# Tuning a minibinder against a plant ClpS adaptor

The target is a ClpS core domain-containing adaptor protein from flowering plants (Mesangiospermae): MAVSATGRGKGGGLLDRPIIEKTTPGRESEFDLRKSRKTAPPYRVILHNDNYNKREYVVQVLMKVIPGMTLDIAVNIMQEAHYNGLAVVIICAQADAEDHCMQLRGNGLLSTIEPAGGGC

The starting design is a 93-residue minibinder: SEEELKEIEELEQDLNFKIFVAAVLAMKYPDNKELQKYKKRVIDAGYEDFYLYGVEVYEEHKPETEATVEDIIKDLEEVFEMIEELKELKANQ

The predicted pose of the binder on its target:
């Protein structure tokens, strides 16, 4: 695999990691598992690019607000929003998505949610 | 030189971010002598504030990462290449 490294940017470190989707299901009790699957459809939490916040701050807020957020994933999310205009932060139940969105907005970031329905 | 000023600003933002990330990662290996040498070089080059912000973020969050010392050094070598590129762009002002 002979790849020229004449470009800048994507060398080493965590910048090469792909975005990993996660679903946060509800409770795991036998009864609640069935109900949770039927009544808690997934929502996407979206981060939008903005020109006010430094990239460093965006990464710090993602790690502060989103459970299980690693530096690797936070960097990828921030970069995707920067280059593509928006990025999916996490996919979870509506109540959790609303809470995450509120916390992102409370820290000054631009965030929305949308149903994640069966497709992309 | 409006186009050059924009290019300089964009390179500065990229550089500052790379320094921040490298600083967060380097805190995983606080006793590594080679990383300590790179830290001193970054600070001596005038980027102490950006490095220290990365240190603060690590201390608050202690984020998980798969980065190795080798990965971090590669990022830091790119930082110094970018510092030289920035100097050349500014010299053309």
């Amino acid at each position: 695999m002979a790849v020229s490294a004449t470009g800048r940017g994507k060398g080493g470190g965590l910048l090469d990691r792909p975005i990993i989707e996660k679903t946060t299901p509800g409770r795991e009790s036998e009864f609640d598992l069935r109900k949770s699957r039927k009544t808690a459809p997934p929502y996407r939490v979206i981060l939008h690019n903005d020109n006010y916040n430094k990239r460093e701050y965006v990464v710090q807020v993602l790690m502060k607000v989103i459970p299980g957020m690693t530096l690797d994933i936070a960097v990828n999310i921030m970069q995707e929003a920067h280059y593509n205009g928006l990025a999916v932060v996490i996919i979870c139940a509506q109540a959790d998505a609303e809470d995450h969105c509120m916390q992102l907005r409370g820290n000054g970031l631009l965030s929305t949610i949308e149903p994640a329905g069966g497709g992309c | 030189s409006e186009e050059e000023l924009k290019e300089i600003e964009e390179l500065e933002q990229d550089l500052n971010f790379k320094i921040f990330v490298a600083a967060v990662l380097a805190m995983k290996y606080p006793d590594n002598k080679e990383l300590q040498k790179y830290k001193k070089r970054v600070i001596d080059a005038g980027y102490e504030d950006f490095y220290l912000y990365g240190v603060e973020v690590y201390e608050e969050h202690k984020p998980e990462t798969e980065a190795t010392v080798e990965d971090i050094i590669k990022d830091l070598e790119e930082v110094f290449e970018m510092i030289e590129e920035l100097k050349e762009l500014k010299a053309n002002q």

The site is mostly helical. The target offers nonpolar side chains at Val59, Met63, Leu71, Val75 and Met78, and polar ones at Arg55, Glu56, Gln60, Lys64 and Asp72. The binder meets them mainly with helix 1, helix 3 and the loop that follows it. All structures and outcomes here come from comparing computed predictions, and none is measured.

Each variant is built on the working design, meaning the best one so far, and is compared with it.

## Helix 1 and the surrounding charges

The first variant combines L25F, E66Q and E85P, and it ranks worse. Binder Phe25 keeps the leucine's contact with target Leu71 but trades Leu14 for Asp72. Binder Gln66 replaces a like-charge approach to target Asp72 with a backbone hydrogen bond. Pro85 gives up a salt bridge to target Arg8 and may distort the binder's helix 4, though the effects cannot be separated.

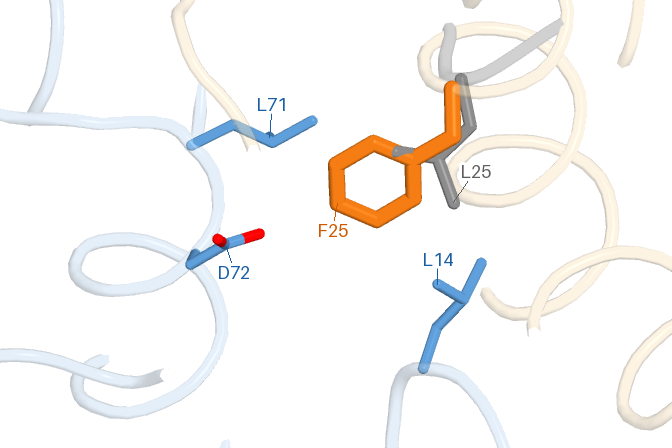
L25F beside target Leu14, Leu71 and Asp72, with the old side chain in gray, the new one in orange and target residues in blue. These views use one predicted model apiece and draw its polar contacts as dashes; the description keeps to bonds found in a majority of the models.

F17L with Y53R ranks about the same. Binder Phe17 lies against target Arg55, Glu56, Val59, Val75 and Met78, whereas leucine reaches only Arg55 and Met78. The binder shifts, and its Arg53 stays against target Glu56 while adding a hydrogen bond to Gln60, so gains may offset losses.

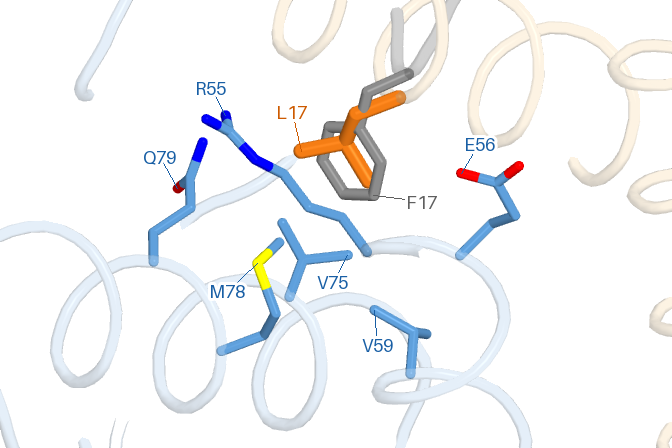
F17L among target Arg55, Glu56, Val59, Val75 and Met78.

Q13E, E66K and E85K together leave the ranking essentially unchanged. In a shifted pose, binder Glu13 turns a hydrogen bond with target Arg55 into a salt bridge, and binder Lys66 makes a backbone hydrogen bond to target Asp72. Both suit the local charge, but the salt bridge to target Arg8 is lost.

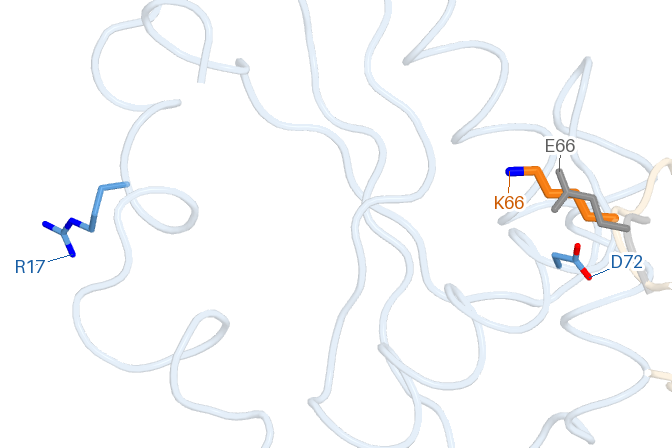
E66K near target Arg17 and Asp72.

With Q13R and A91K, the design is expected to be a much weaker binder. Binder Gln13 hydrogen-bonds to target Arg55, while arginine brings a like charge beside it, and the pose moves. Binder position 91 has no lasting contact either way, which makes repulsion the likelier explanation.

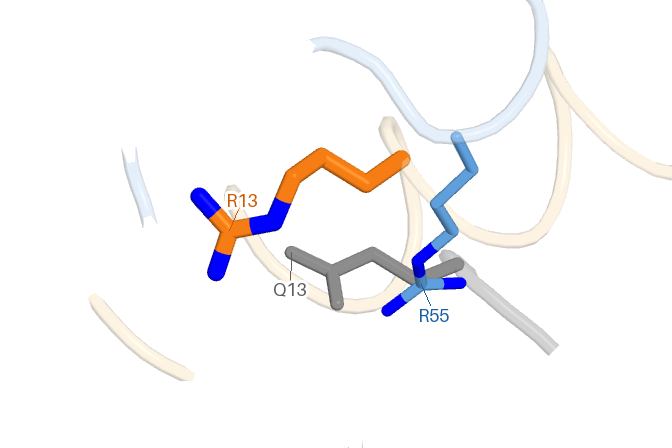
Q13R next to target Arg55.

## The end of helix 3 and the edges of the site

The combination of H61Q, P63Y and E66H ranks far worse. Binder His61 rests on target Met63 and Lys64, but glutamine keeps only Lys64. Binder Tyr63 retains the proline's contacts with target Met63 and Leu71, while His66 finds no steady partner. The binder shifts and its Thr65 loses a hydrogen bond to target Asp72, suggesting a poorly seated loop.

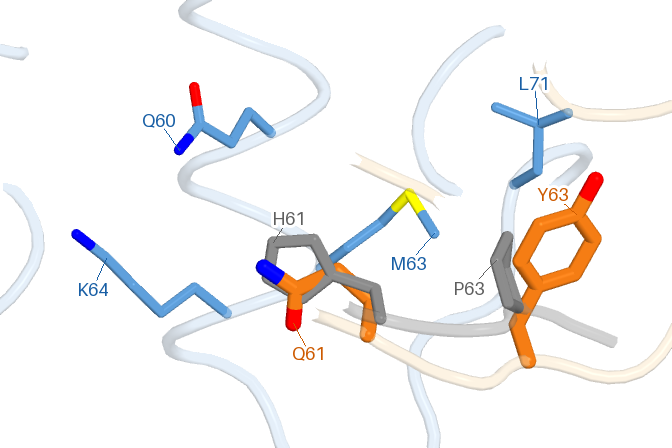
H61Q and P63Y with target Gln60, Met63, Lys64 and Leu71.

Q13W plus E78I is predicted to weaken binding. Binder Trp13 leans on target Lys54 in place of the hydrogen bond to Arg55, and binder Phe17 loses its backbone hydrogen bond to target Glu56. Binder position 78 only grazes the target before and after, so the lost polar contacts are the more plausible cause.

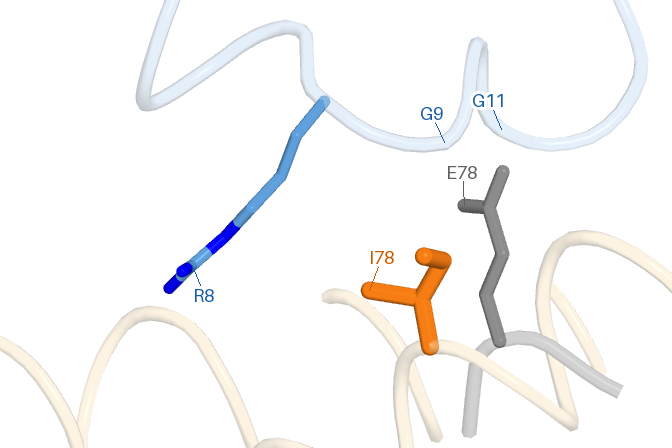
E78I near target Arg8, Gly9 and Gly11.

## The central face of helix 1

F20R with E85D ranks far worse. Binder Phe20 normally covers target Glu56 and Val59, but this variant cannot be placed reliably on the target. Aspartate preserves the charge at binder position 85, so I suspect the cost of putting arginine against a nonpolar valine.

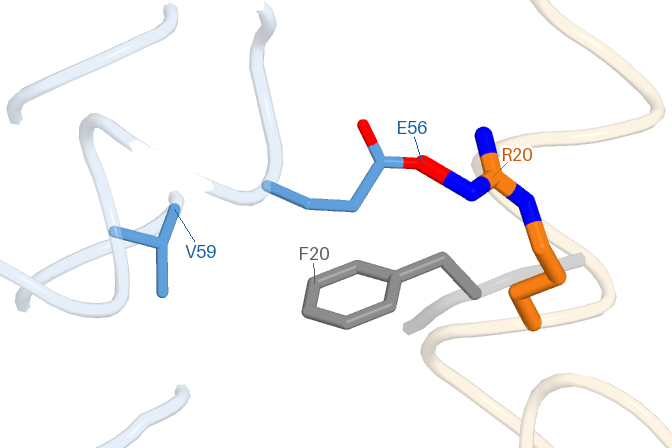
F20R with target Glu56 and Val59.

Pairing D14W with L25F gives a much weaker predicted binder. There is no trustworthy pose to inspect, but tryptophan cannot reproduce the salt bridge from binder Asp14 to target Arg55. L25F also appears in an earlier, milder loss, so it may contribute.

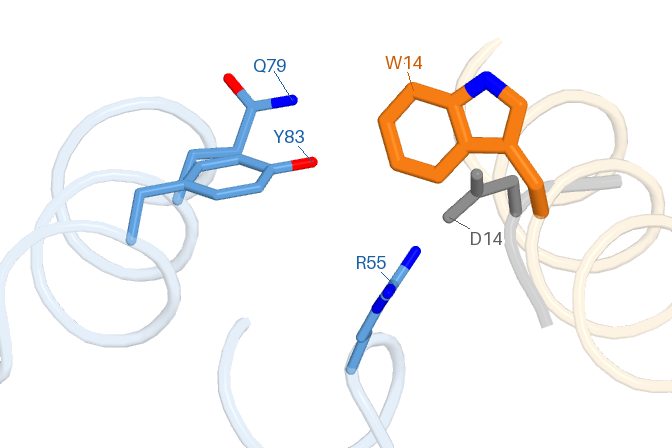
D14W beside target Arg55, Gln79 and Tyr83.

F20T and P63L together fall far below the working design. The binding mode becomes uncertain. Threonine offers target Val59 much less surface than a phenyl ring does, and replacing binder Pro63 may loosen the loop over target Met63 and Leu71.

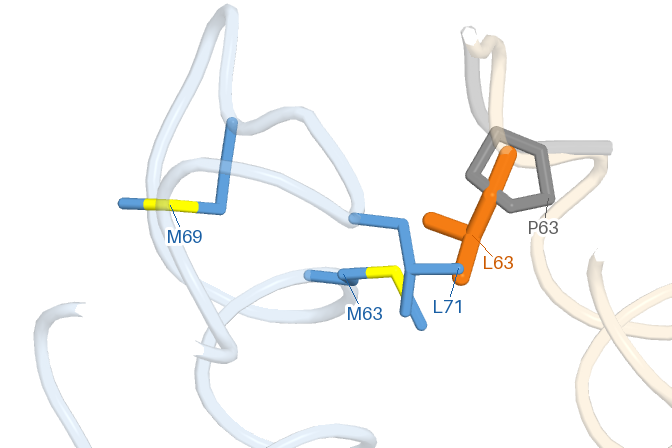
P63L near target Met63, Met69 and Leu71, with the variant laid onto the earlier design's pose.

F20L with T65K also ranks far worse, again without a dependable pose. Leucine keeps binder position 20 hydrophobic but lacks a flat ring, and lysine is much longer than the threonine that hydrogen-bonds to target Asp72. Either change of shape could be responsible.

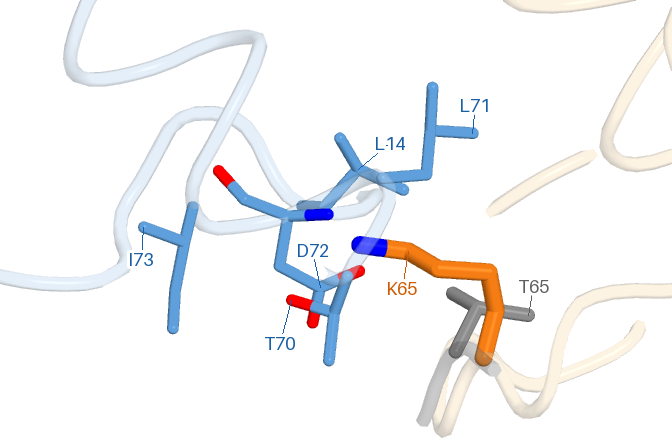
T65K near target Thr70, Leu71 and Asp72, with the variant superimposed on the earlier design's pose.

For F17R with K18I, much weaker binding is expected, and the model settles on no clear arrangement. Binder Lys18 only brushes target Leu15, whereas binder Phe17 covers target Val59, Val75 and Met78. A charge on that nonpolar patch is the probable problem. The starting sequence is still the working design.

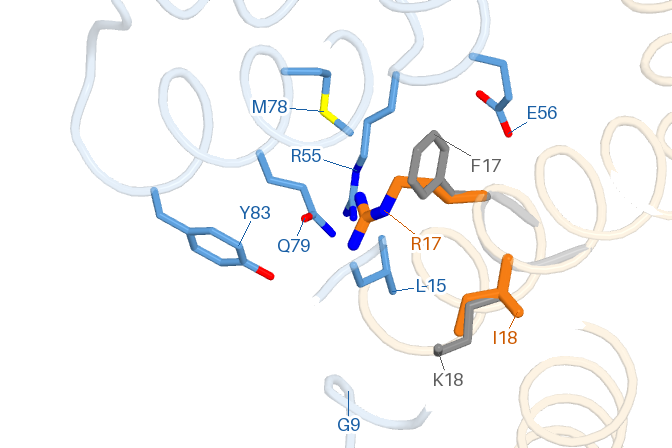
F17R and K18I near target Leu15, Arg55, Glu56 and Met78, with the variant overlaid on the earlier design's pose.

The variant carrying F20W, Q36K and E85K ranks better and becomes the working design. Binder Trp20 keeps the contacts with target Glu56 and Val59 and extends to Gln60. Binder Phe50 now meets target Glu56, and binder Tyr53 hydrogen-bonds to target Gln60. Neither new lysine has a steady partner, so the salt bridge to target Arg8 appears dispensable. The gain could come from closer packing or from the binder's reduced negative charge.

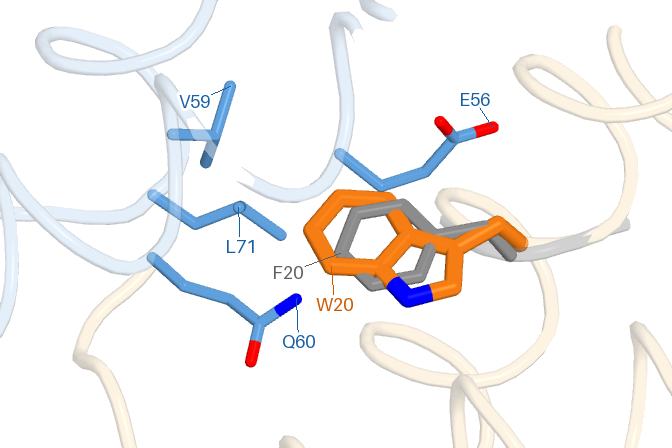
F20W with target Glu56, Val59, Gln60 and Leu71.

## Around target Met63 and Leu71

H61L, made alone, is expected to give a stronger binder and is carried forward. Binder Leu61 touches target Met63 and Lys64 just as histidine does, but leucine probably suits the methionine and the aliphatic stem of the lysine better. The gain comes even though binder Trp20 loses contact with target Gln60.

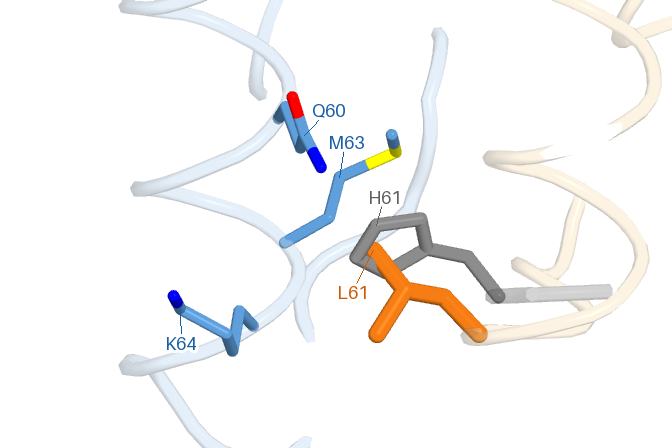
H61L beside target Gln60, Met63 and Lys64.

Adding F50H and P63L makes the design rank far worse. Binder His50 scarcely reaches target Glu56, where phenylalanine sits against it. Binder Leu63 keeps target Met63 and adds Leu71, yet the backbone hydrogen bonds from binder Glu64 to target Leu71 and from binder Glu66 to target Asp72 disappear. Proline may hold the loop in the shape those bonds need.

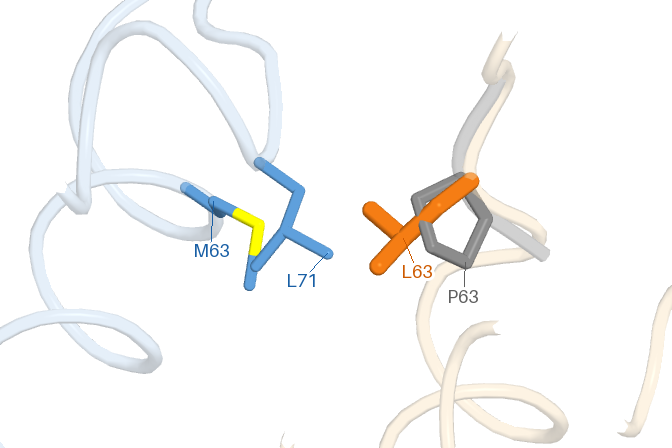
P63L with target Met63 and Leu71, with the old binder laid onto the new pose.

W20F with L25A ranks better, and both mutations enter the working design. The restored binder Phe20 covers target Glu56 and Val59 as tryptophan does, while Ala25 largely withdraws from target Leu71. Binder Val21, Tyr53 and Thr65 gain packing against target Val75, Gln60 and Leu71, respectively. Smaller side chains may let their neighbors settle closer, though neither mutation is tested alone.

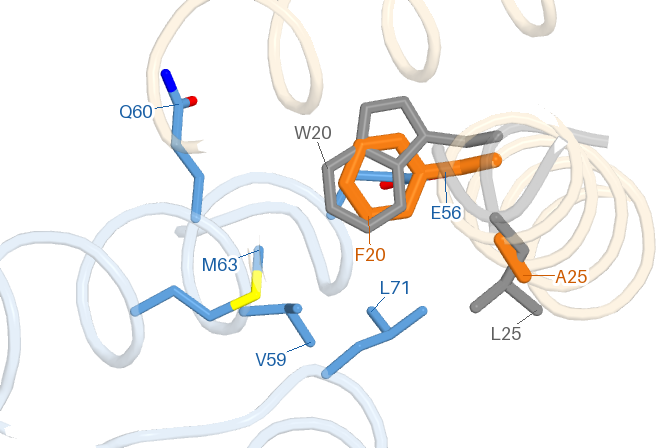
W20F and L25A among target Glu56, Val59, Gln60, Met63 and Leu71.

## Around target Arg55, Glu56 and Asp72

Together, F17V, F20Y and E64D are expected to make a weaker binder. Binder Val17 stays by target Arg55 and Glu56 and picks up Leu15, but abandons Val59, Val75 and Met78. Binder Tyr20 adds a hydrogen bond to the backbone of target Glu56, and binder Asp64 adds contact with target Thr70. In the shifted pose, these additions apparently fail to repay the lost hydrophobic cover.

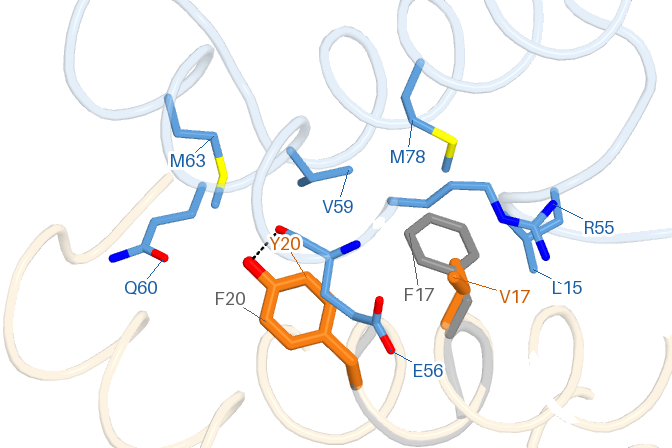
F17V and F20Y near target Arg55, Glu56, Val59 and Met78, with the old binder superimposed on the new pose.

Q13E with D14E makes no appreciable difference to the ranking and is not kept. Both binder glutamates only skim target Arg55, replacing a hydrogen bond and a salt bridge. The contacts do not explain why this costs so little, although general charge attraction may persist.

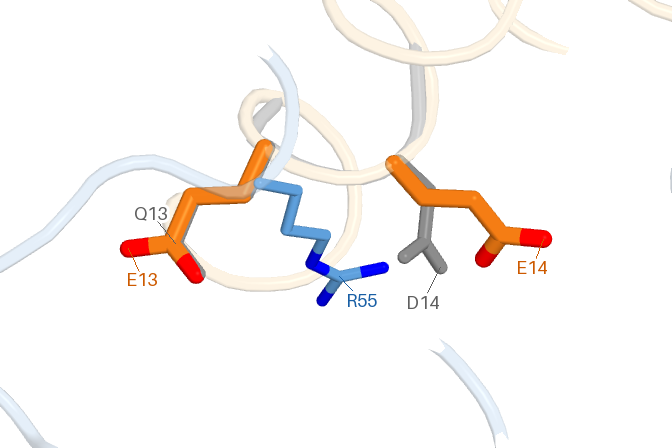
D14E and Q13E beside target Arg55, with the old binder overlaid on the new pose.

The set F20D, E60D and A67L ranks far worse and yields no credible pose. Aspartate at binder position 20 would face target Glu56 with a like charge and cover Val59 poorly. Shortening binder Glu60 could also break its hydrogen bond to target Gln60, and binder Leu67 adds bulk where alanine just reaches target Asp72.

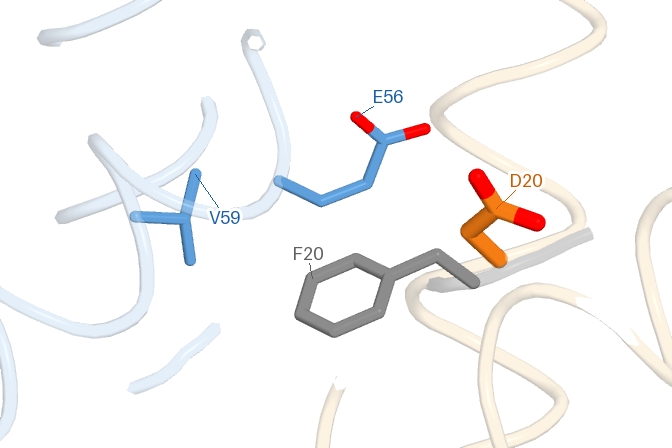
F20D with target Glu56 and Val59.

E10L with E66R comes out about level, so the working design stands. Binder position 10 has no stable target contact in either form. Binder Arg66 makes the same backbone hydrogen bond to target Asp72 as glutamate, which may be why reversing the charge matters little.

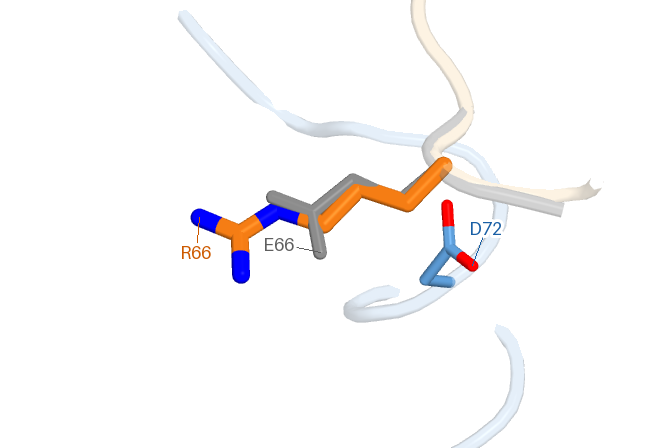
E66R next to target Asp72.

## The interface as a whole

The best design of the series carries L25A, Q36K, H61L and E85K. It ranks far better than the start and has a confidently predicted interface.

Its sequence is: SEEELKEIEELEQDLNFKIFVAAVAAMKYPDNKELKKYKKRVIDAGYEDFYLYGVEVYEELKPETEATVEDIIKDLEEVFEMIEKLKELKANQ

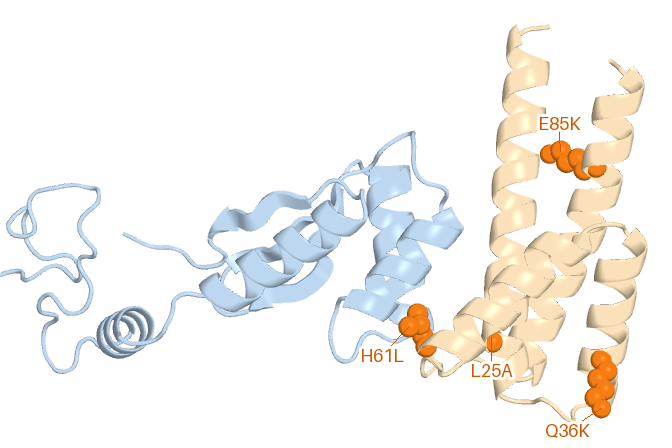
The final complex, with the target in pale blue, the binder in pale orange and side chains that differ from the start as orange spheres.

The predictions favor an aromatic center on binder helix 1. Phe17 spans target Val59, Val75 and Met78. Leucine is tolerated there alongside Y53R, while variants with valine or arginine rank lower. Binder position 20 does best with phenylalanine or tryptophan over target Glu56 and Val59, and every variant with a nonaromatic residue there falls sharply, though always with other mutations present. Alanine at binder position 25 works well alongside Phe20.

On binder helix 3, leucine at position 61 against target Met63 is the one gain traced to a single mutation. The favored arrangement also keeps binder Tyr53 and Glu60 hydrogen-bonded to target Gln60, and binder Pro63 and Thr65 in a loop whose backbone engages target Leu71 and Asp72.

Near target Arg55, the predictions prefer glutamine or glutamate at binder position 13 and an acid at 14, while the charge at binder position 66 seems to matter little. They argue against positive or bulky residues at binder positions 13 and 14, charges in the aromatic center, and replacing the loop proline.